# Shaping an antibody interface for bacterial ribosomal protein uL23

The site addressed here on uL23, a protein of the bacterial large ribosomal subunit, poses a mixed chemical problem. Aromatic and aliphatic side chains lie among glutamates and loops with exposed backbone, so a binder must cover nonpolar surface without stranding polar groups that need hydrogen-bond partners.

Target sequence: MKLANSAVILWPAFTEKSEKLRSEKNIYVFFVNQKATKKQIEKSVEELFGVKVESVKTVNTHPKLKRKGAHAGYRSRYKKAYVKLVKGEIIQGFEAA

Starting antibody Fv: VH: QVQLVQSGAEVKKPGSSVKVSCKASGGTSKVYLVSWVRQAPGQGLEYLGWIIPVFDQPKYNEKFKGRVTITADKSTSTAYMELSSLRSEDTAVYYCARLEIIPASAGKLPEYWGQGTMVTVSS VL: DVVMTQSPLSLPVTLGQPASISCRSSQSLLSSDGNNLLYWFQQRPGQSPRRLIYKGSILASGVPDRFSGSGSGTDFTLKISRVEAEDVGVYYCMQYHEFPPTFGQGTKLEIK

Backbone model:
Amino acid sequence: MKLANSAVILWPAFTEKSEKLRSEKNIYVFFVNQKATKKQIEKSVEELFGVKVESVKTVNTHPKLKRKGAHAGYRSRYKKAYVKLVKGEIIQGFEAA
Amino acid sequence: QVQLVQSGAEVKKPGSSVKVSCKASGGTSKVYLVSWVRQAPGQGLEYLGWIIPVFDQPKYNEKFKGRVTITADKSTSTAYMELSSLRSEDTAVYYCARLEIIPASAGKLPEYWGQGTMVTVSS
Amino acid sequence: DVVMTQSPLSLPVTLGQPASISCRSSQSLLSSDGNNLLYWFQQRPGQSPRRLIYKGSILASGVPDRFSGSGSGTDFTLKISRVEAEDVGVYYCMQYHEFPPTFGQGTKLEIK
Repeated sequence: MKLANSAVILWPAFTEKSEKLRSEKNIYVFFVNQKATKKQIEKSVEELFGVKVESVKTVNTHPKLKRKGAHAGYRSRYKKAYVKLVKGEIIQGFEAA
Repeated sequence: QVQLVQSGAEVKKPGSSVKVSCKASGGTSKVYLVSWVRQAPGQGLEYLGWIIPVFDQPKYNEKFKGRVTITADKSTSTAYMELSSLRSEDTAVYYCARLEIIPASAGKLPEYWGQGTMVTVSS
Repeated sequence: DVVMTQSPLSLPVTLGQPASISCRSSQSLLSSDGNNLLYWFQQRPGQSPRRLIYKGSILASGVPDRFSGSGSGTDFTLKISRVEAEDVGVYYCMQYHEFPPTFGQGTKLEIK
């Protein structure tokens, strides 16, 4: 199934755990469309941020642990993606968020 | 390169709302963050919140207890900040700032500021 | 909220001489990745703020190298090696270790 880039990547994760993965392992965590494939996620990240992706892993998220405000409306329609960038690729500006 | 132009000065009564716009011209990044900051006359800076328009993902300073709403219209490259239930303490210059989110290989991190919008709340 | 305290609040400087501004936070700004989430801004008279330094020491785009930032944890310093007339304005430190970002009170730099 093909999705537009804006329908694949929903928003970046901004937790302390996701920040550590980003800074230490060059792994960026995104909430993505439930139906998005790893290849679609890879392509969308590459096109949105202008970087090269080494690998993508996905896991389903269960909403019981995510009872915080702004994200409640998206829990039933998304999964997590762990996107590792090619060595030397870094996305600047995420720390401001 | 990128210019941020904000809407004009406003005079408001207590209890009303104001919506300030911030329109960008130029800019090459697909992903950017827009922040809103205010400065009361003769005082320092205070952060209101931000949005990443491509993700439609706002975040707010809890100090404002739901009085602030930050939105964006990607088709016009315009971000908005709406502050409701205005009080005299809300009298300030309101600034938008844009941070381009780019790969490190693209160079230094670009940041741009609007000219500011004076909002005066008086009874 | 994290409290940011600047000193001095007023800084008259002779043209061509160095200037130093101190910023202290109520808690450590060192993130788990080893970065200090501390930023310096300049606001010239009648102008919008602009970022000078991010992450304690990295110069923002277009900022002259006479500006430098140092420090770690709770104590940070902004230095100008030779003050020029265009450096007049108010300087703010800001933390983004915890949301919401918070600013110091500002340091007004003037040429005496």

All structures and binding outcomes below are computed, with none measured at the bench. Binder residues are marked HC (heavy chain) or LC (light chain) and numbered sequentially along each chain; unmarked residues belong to the target.

In the starting design, CDR-H2 covers the stretch from Ile9 to Phe14, CDR-H3 meets Phe49 and the loop around Gln92, and the light chain reaches Ser23 and the C-terminus. Each design is built on and compared with the baseline, the best design so far.

## Design 1

Substituting HC Ile52 to Pro and HC Ile101 to Val gives a design that ranks far worse. In the baseline, HC Ile52 rests against Phe14, and HC Ile101 against Phe49, Gly93 and Phe94. Proline restricts the backbone and valine shortens a nonpolar side chain, but the variant cannot be placed reliably, so no contacts explain the loss.

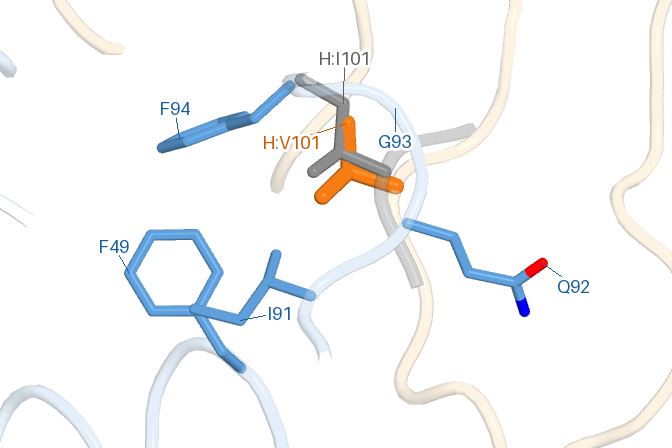
HC Ile101 to Val near Phe49 and Phe94, with the old side chain gray, the new one orange and target residues blue. Here and below, any dashes link polar atoms that lie close in one sampled model; a bond that most other predictions lack is treated as absent in the text.

## Design 2

HC Phe55 to Met with LC Tyr96 to Arg is predicted to impair binding. The phenylalanine spans Ile9 through Pro12 and Phe49; methionine keeps only Trp11 and Pro12 of these, adding Phe14. Arginine still touches Ala96 but lacks tyrosine's hydrogen bond to its backbone. Either loss could be responsible.

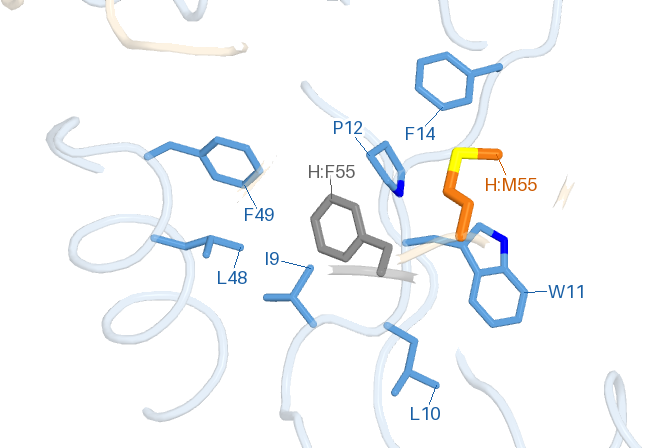
HC Phe55 to Met beside Ile9, Trp11, Pro12 and Phe49.

## Design 3

With HC Pro103 to Gly and LC Pro101 to His, the antibody is predicted to bind far better. The glycine exchanges a hydrogen bond to Gln92 for a backbone pairing with Phe49. Histidine hydrogen-bonds to the Ala96 backbone from a position that had no stable contact, plausibly securing the C-terminus, although LC Tyr96 loses its own bond there. The effects cannot be separated, and both substitutions enter the baseline.

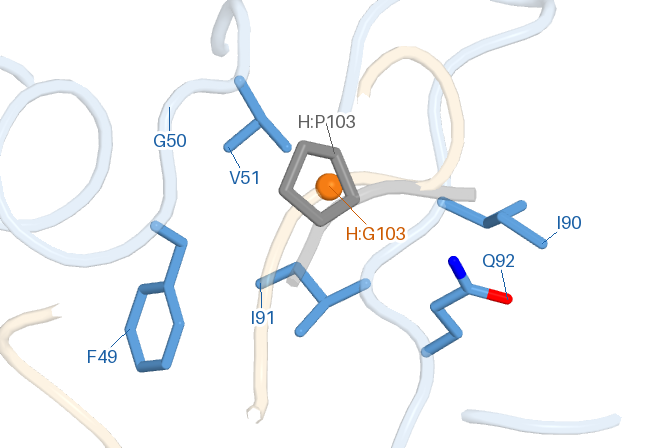
HC Pro103 to Gly near Phe49, Gly50 and Gln92.

## Design 4

Combining LC Ser32 to Ala with LC Tyr96 to Ser ranks worse. Alanine replaces a side-chain hydrogen bond to Ser23 with a backbone one and touches Glu24. LC Ser96 bonds to the Glu95 backbone but gives up the ring's packing against Glu95 and Ala96, which may be worth more.

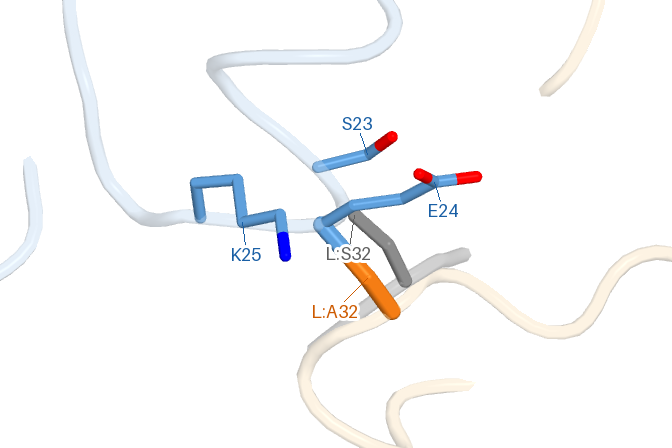
LC Ser32 to Ala beside Ser23 and Glu24, with the old binder overlaid on the new pose.

## Design 5

HC Ile101 to Phe and LC Lys55 to Tyr together are predicted to impair binding. Phenylalanine meets the same residues as isoleucine, so its bulk brings no new partner. Tyrosine replaces the salt bridge to Glu95 with a hydrogen bond, perhaps a poorer match for a carboxylate.

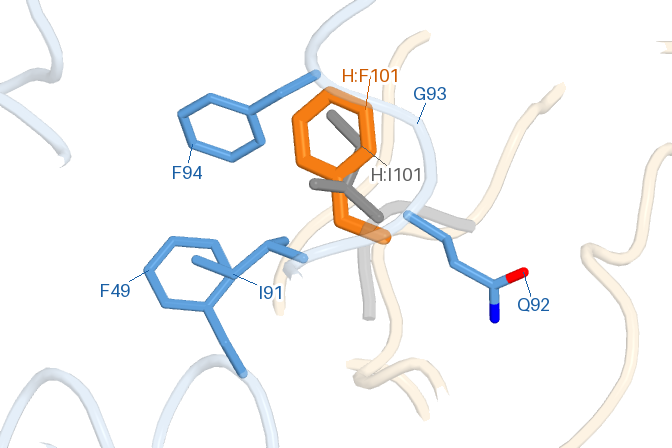
HC Ile101 to Phe among Phe49, Gly93 and Phe94.

## Design 6

The design carrying HC Val54 to Tyr and LC Ser32 to Gly ranks better. Tyrosine reaches Leu48, whereas valine has no lasting contact. Glycine gives up the hydrogen bond to Ser23 and only grazes Ser23 and Glu24. Added nonpolar coverage or a more pliable CDR-L1 could account for the gain, and both substitutions are carried forward.

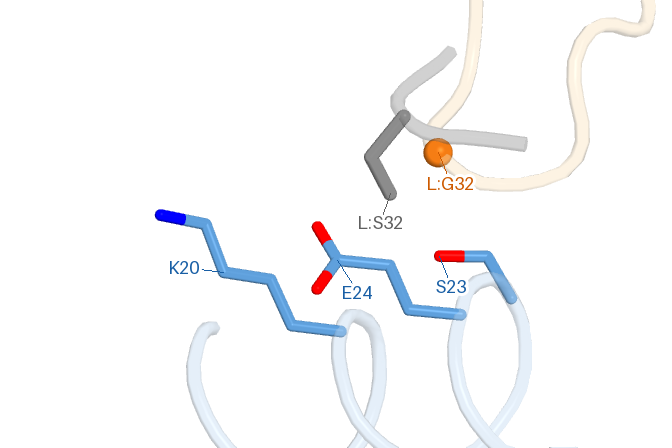
LC Ser32 to Gly near Lys20, Ser23 and Glu24.

## Design 7

After HC Phe55 to Ile and LC Asp33 to Tyr, the Fv is predicted to bind far worse. Coverage of Ile9 through Pro12 shrinks to Trp11 alone at HC position 55. Tyrosine abandons aspartate's backbone pairing with Ser23 for Glu16, Glu19 and Lys20, contacts that apparently do not offset the losses.

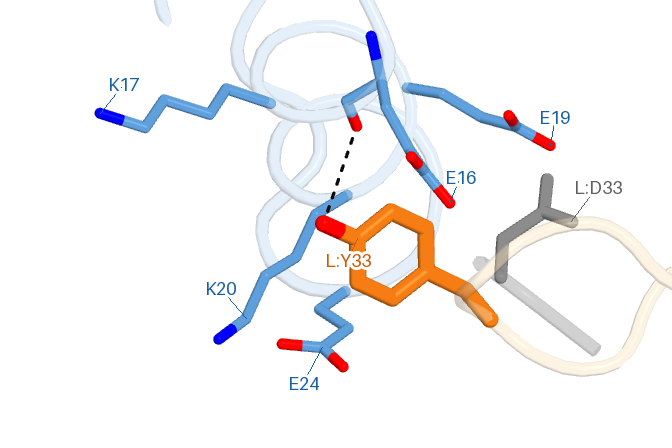
LC Asp33 to Tyr near Glu16, Glu19 and Lys20, with the old binder superposed on the new pose.

## Design 8

HC Tyr54 to Leu with HC Glu100 to Ala ranks far worse. In the baseline, the tyrosine lies on Leu48 and the glutamate merely brushes Gln92 and Gly93. No dependable complex emerges for the variant, leaving the cause unresolved.

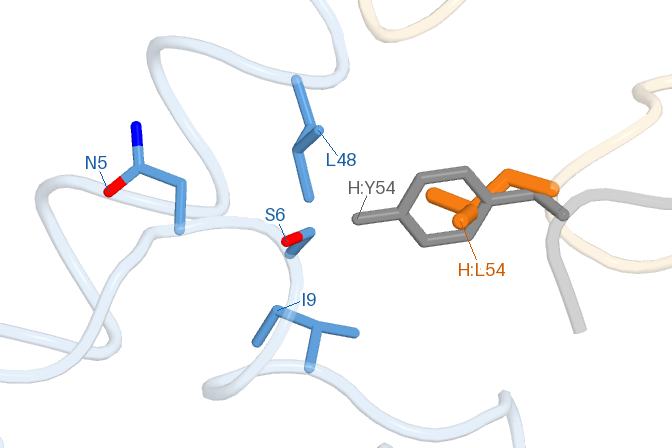
HC Tyr54 to Leu near Ser6, Ile9 and Leu48.

## Design 9

Introducing HC Ser105 to Phe and LC Asp33 to Glu is predicted to impair binding. The serine scarcely reaches Gly50, while phenylalanine settles against Gly88 and neighbouring HC Ala104 loses its packing with Ile90. Glutamate preserves the charge and the contact with Ser23 but not the backbone pairing, so local geometry may be at fault.

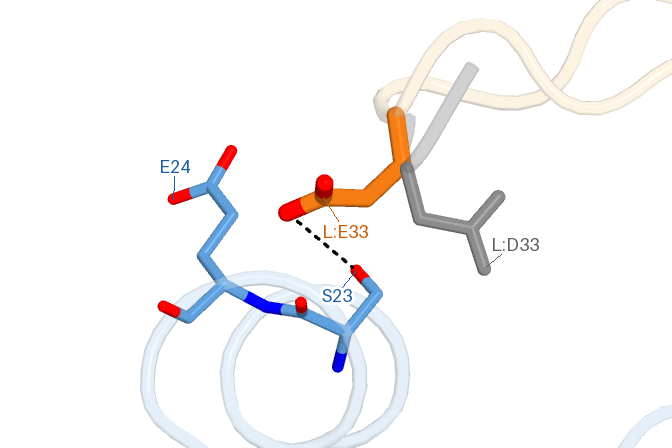
LC Asp33 to Glu beside Ser23 and Glu24, with the old binder overlaid on the new pose.

## Design 10

With HC Tyr54 to Val and HC Ala104 to Ser, the design ranks about the same, and the baseline stands. Valine forfeits the Leu48 contact. Serine keeps alanine's backbone pairing with Ile90, adds a side-chain hydrogen bond there and touches Gln92. These effects may cancel, or both may be small.

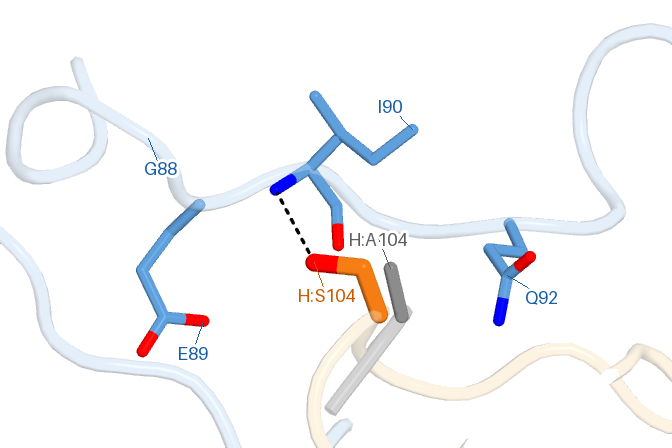
HC Ala104 to Ser beside Ile90 and Gln92.

## Design 11

HC Trp50 to Met and HC Leu99 to Gln yield a design predicted to bind worse. Tryptophan bridges Phe14 and Ala97, but methionine reaches only Ala97, and HC Ile52 and HC Gln57 also lose Phe14. Glutamine turns a marginal contact into a hydrogen bond with the Gly93 backbone, while LC His101 loses its bond to Ala96. Uncovering Phe14 is one plausible cost.

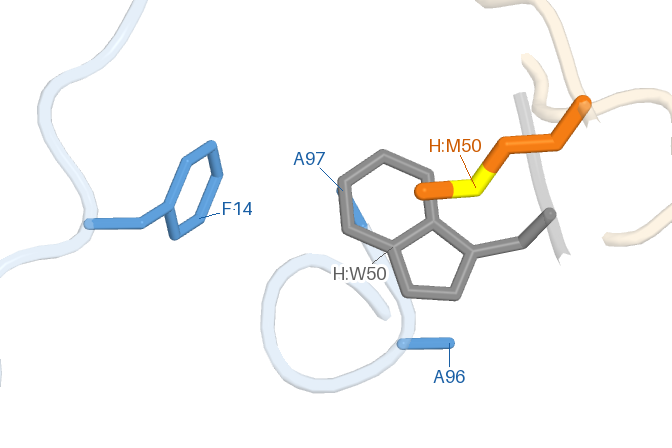
HC Trp50 to Met near Phe14, Ala96 and Ala97.

## Design 12

Pairing LC Lys55 to Asn with LC Tyr96 to Trp ranks worse. Asparagine trades a faint contact with Glu95 for one with Ile90. Tryptophan keeps Glu95 but leaves Ala96 for Ile90 and Gln92. The binder shifts and CDR-H1 loses contacts with Leu48, Ala96 and Ala97, possibly because the larger ring does not fit the former arrangement.

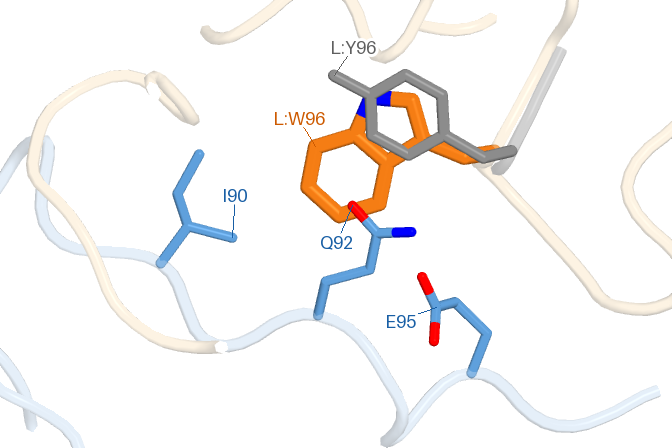
LC Tyr96 to Trp near Ile90, Gln92 and Glu95, with the old binder superposed on the new pose.

## Design 13

With HC Tyr54 to Met and HC Phe55 to Leu, the antibody is predicted to bind far worse. Methionine meets Ile9 instead of Leu48, and leucine retains only Trp11. Like methionine and isoleucine at HC position 55, leucine seems unable to match a flat ring's coverage, although none of these substitutions is tested alone.

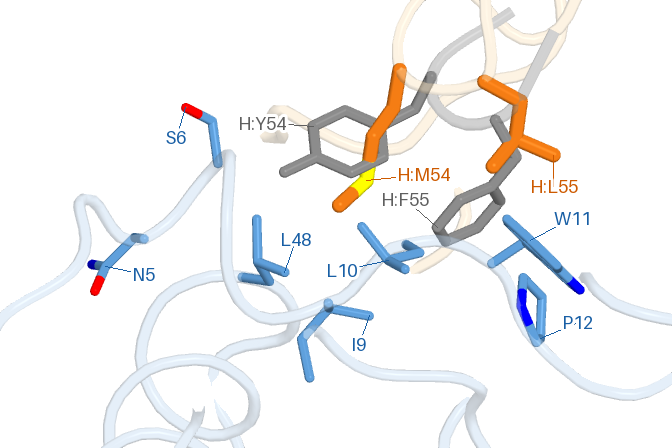
HC Phe55 to Leu and HC Tyr54 to Met near Ile9, Trp11 and Leu48.

## Design 14

HC Pro58 to Thr with HC Gly103 to Pro is predicted to improve binding, and both join the baseline. HC position 58 has no stable target contact before or after. The restored proline lies against Gly50, giving up the backbone pairing with Phe49. Meanwhile HC Tyr54 gains Ser6, HC Phe55 regains Phe49 and HC Gln57 bonds to the Pro12 backbone, suggesting that CDR-H2 settles more closely. The reversion also hints that design 3 owes much to LC His101.

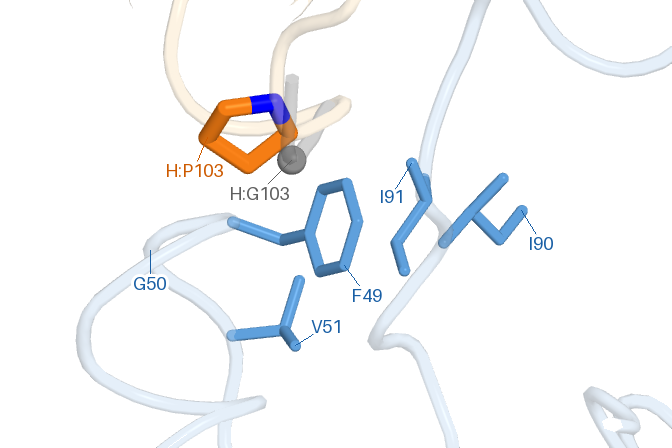
HC Gly103 to Pro beside Phe49, Gly50 and Ile90.

## Design 15

Substituting HC Pro103 to Ala and LC Gly32 to Phe ranks worse. Alanine exchanges Gly50 packing for the Phe49 backbone pairing, and phenylalanine reaches Glu16, Glu19 and Lys20, where glycine only skims Ser23 and Glu24. The CDR-H2 contacts gained in design 14 disappear although HC Thr58 remains, so they may depend partly on the proline.

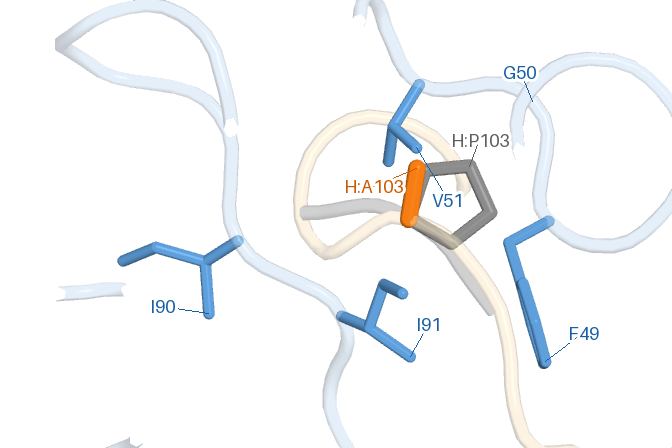
HC Pro103 to Ala near Phe49, Gly50 and Val51.

## What the site asks of a binder

Design 14 is the best overall and is predicted to bind far better than the start, with a confidently modelled interface. Its net substitutions are HC Val54 to Tyr, HC Pro58 to Thr, LC Ser32 to Gly and LC Pro101 to His.

Final sequence: VH: QVQLVQSGAEVKKPGSSVKVSCKASGGTSKVYLVSWVRQAPGQGLEYLGWIIPYFDQTKYNEKFKGRVTITADKSTSTAYMELSSLRSEDTAVYYCARLEIIPASAGKLPEYWGQGTMVTVSS VL: DVVMTQSPLSLPVTLGQPASISCRSSQSLLSGDGNNLLYWFQQRPGQSPRRLIYKGSILASGVPDRFSGSGSGTDFTLKISRVEAEDVGVYYCMQYHEFPHTFGQGTKLEIK

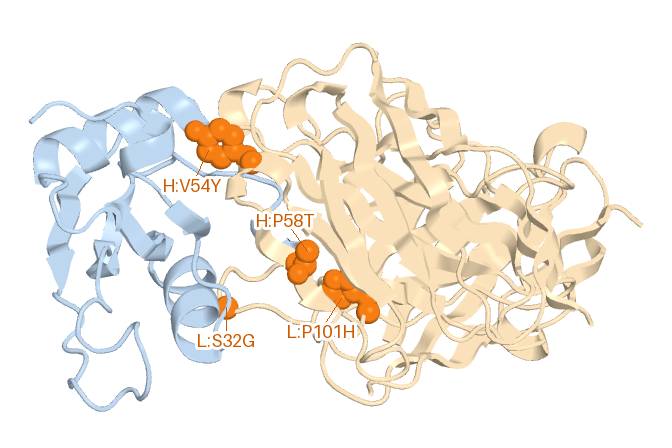
The final complex, with the target pale blue, the binder pale orange and side chains that differ from the start as orange spheres.

Because substitutions always come in pairs, preferences at single positions remain inferences. On the nonpolar surface, the predictions favor aromatic HC Phe55 across Ile9 through Pro12, HC Trp50 and HC Ile52 over Phe14, and aliphatic HC Ile101 against Phe49 and Phe94. HC Tyr54 extends this coverage, with less certain benefit.

For the polar groups, they favor CDR-H3 backbone pairing with Ile90 and Gln92, LC Asp33 at Ser23, positive LC Lys55 near Glu95, and LC His101 bonding to the Ala96 backbone beside the ring of LC Tyr96. HC Thr58 with HC Pro103, and a small LC Gly32, appear to support these contacts.

The predictions disfavor designs that remove the rings at HC positions 50 and 55, resize HC Ile101 or LC Tyr96, or place bulky aromatics at LC positions 32 and 33, even when new peripheral contacts form.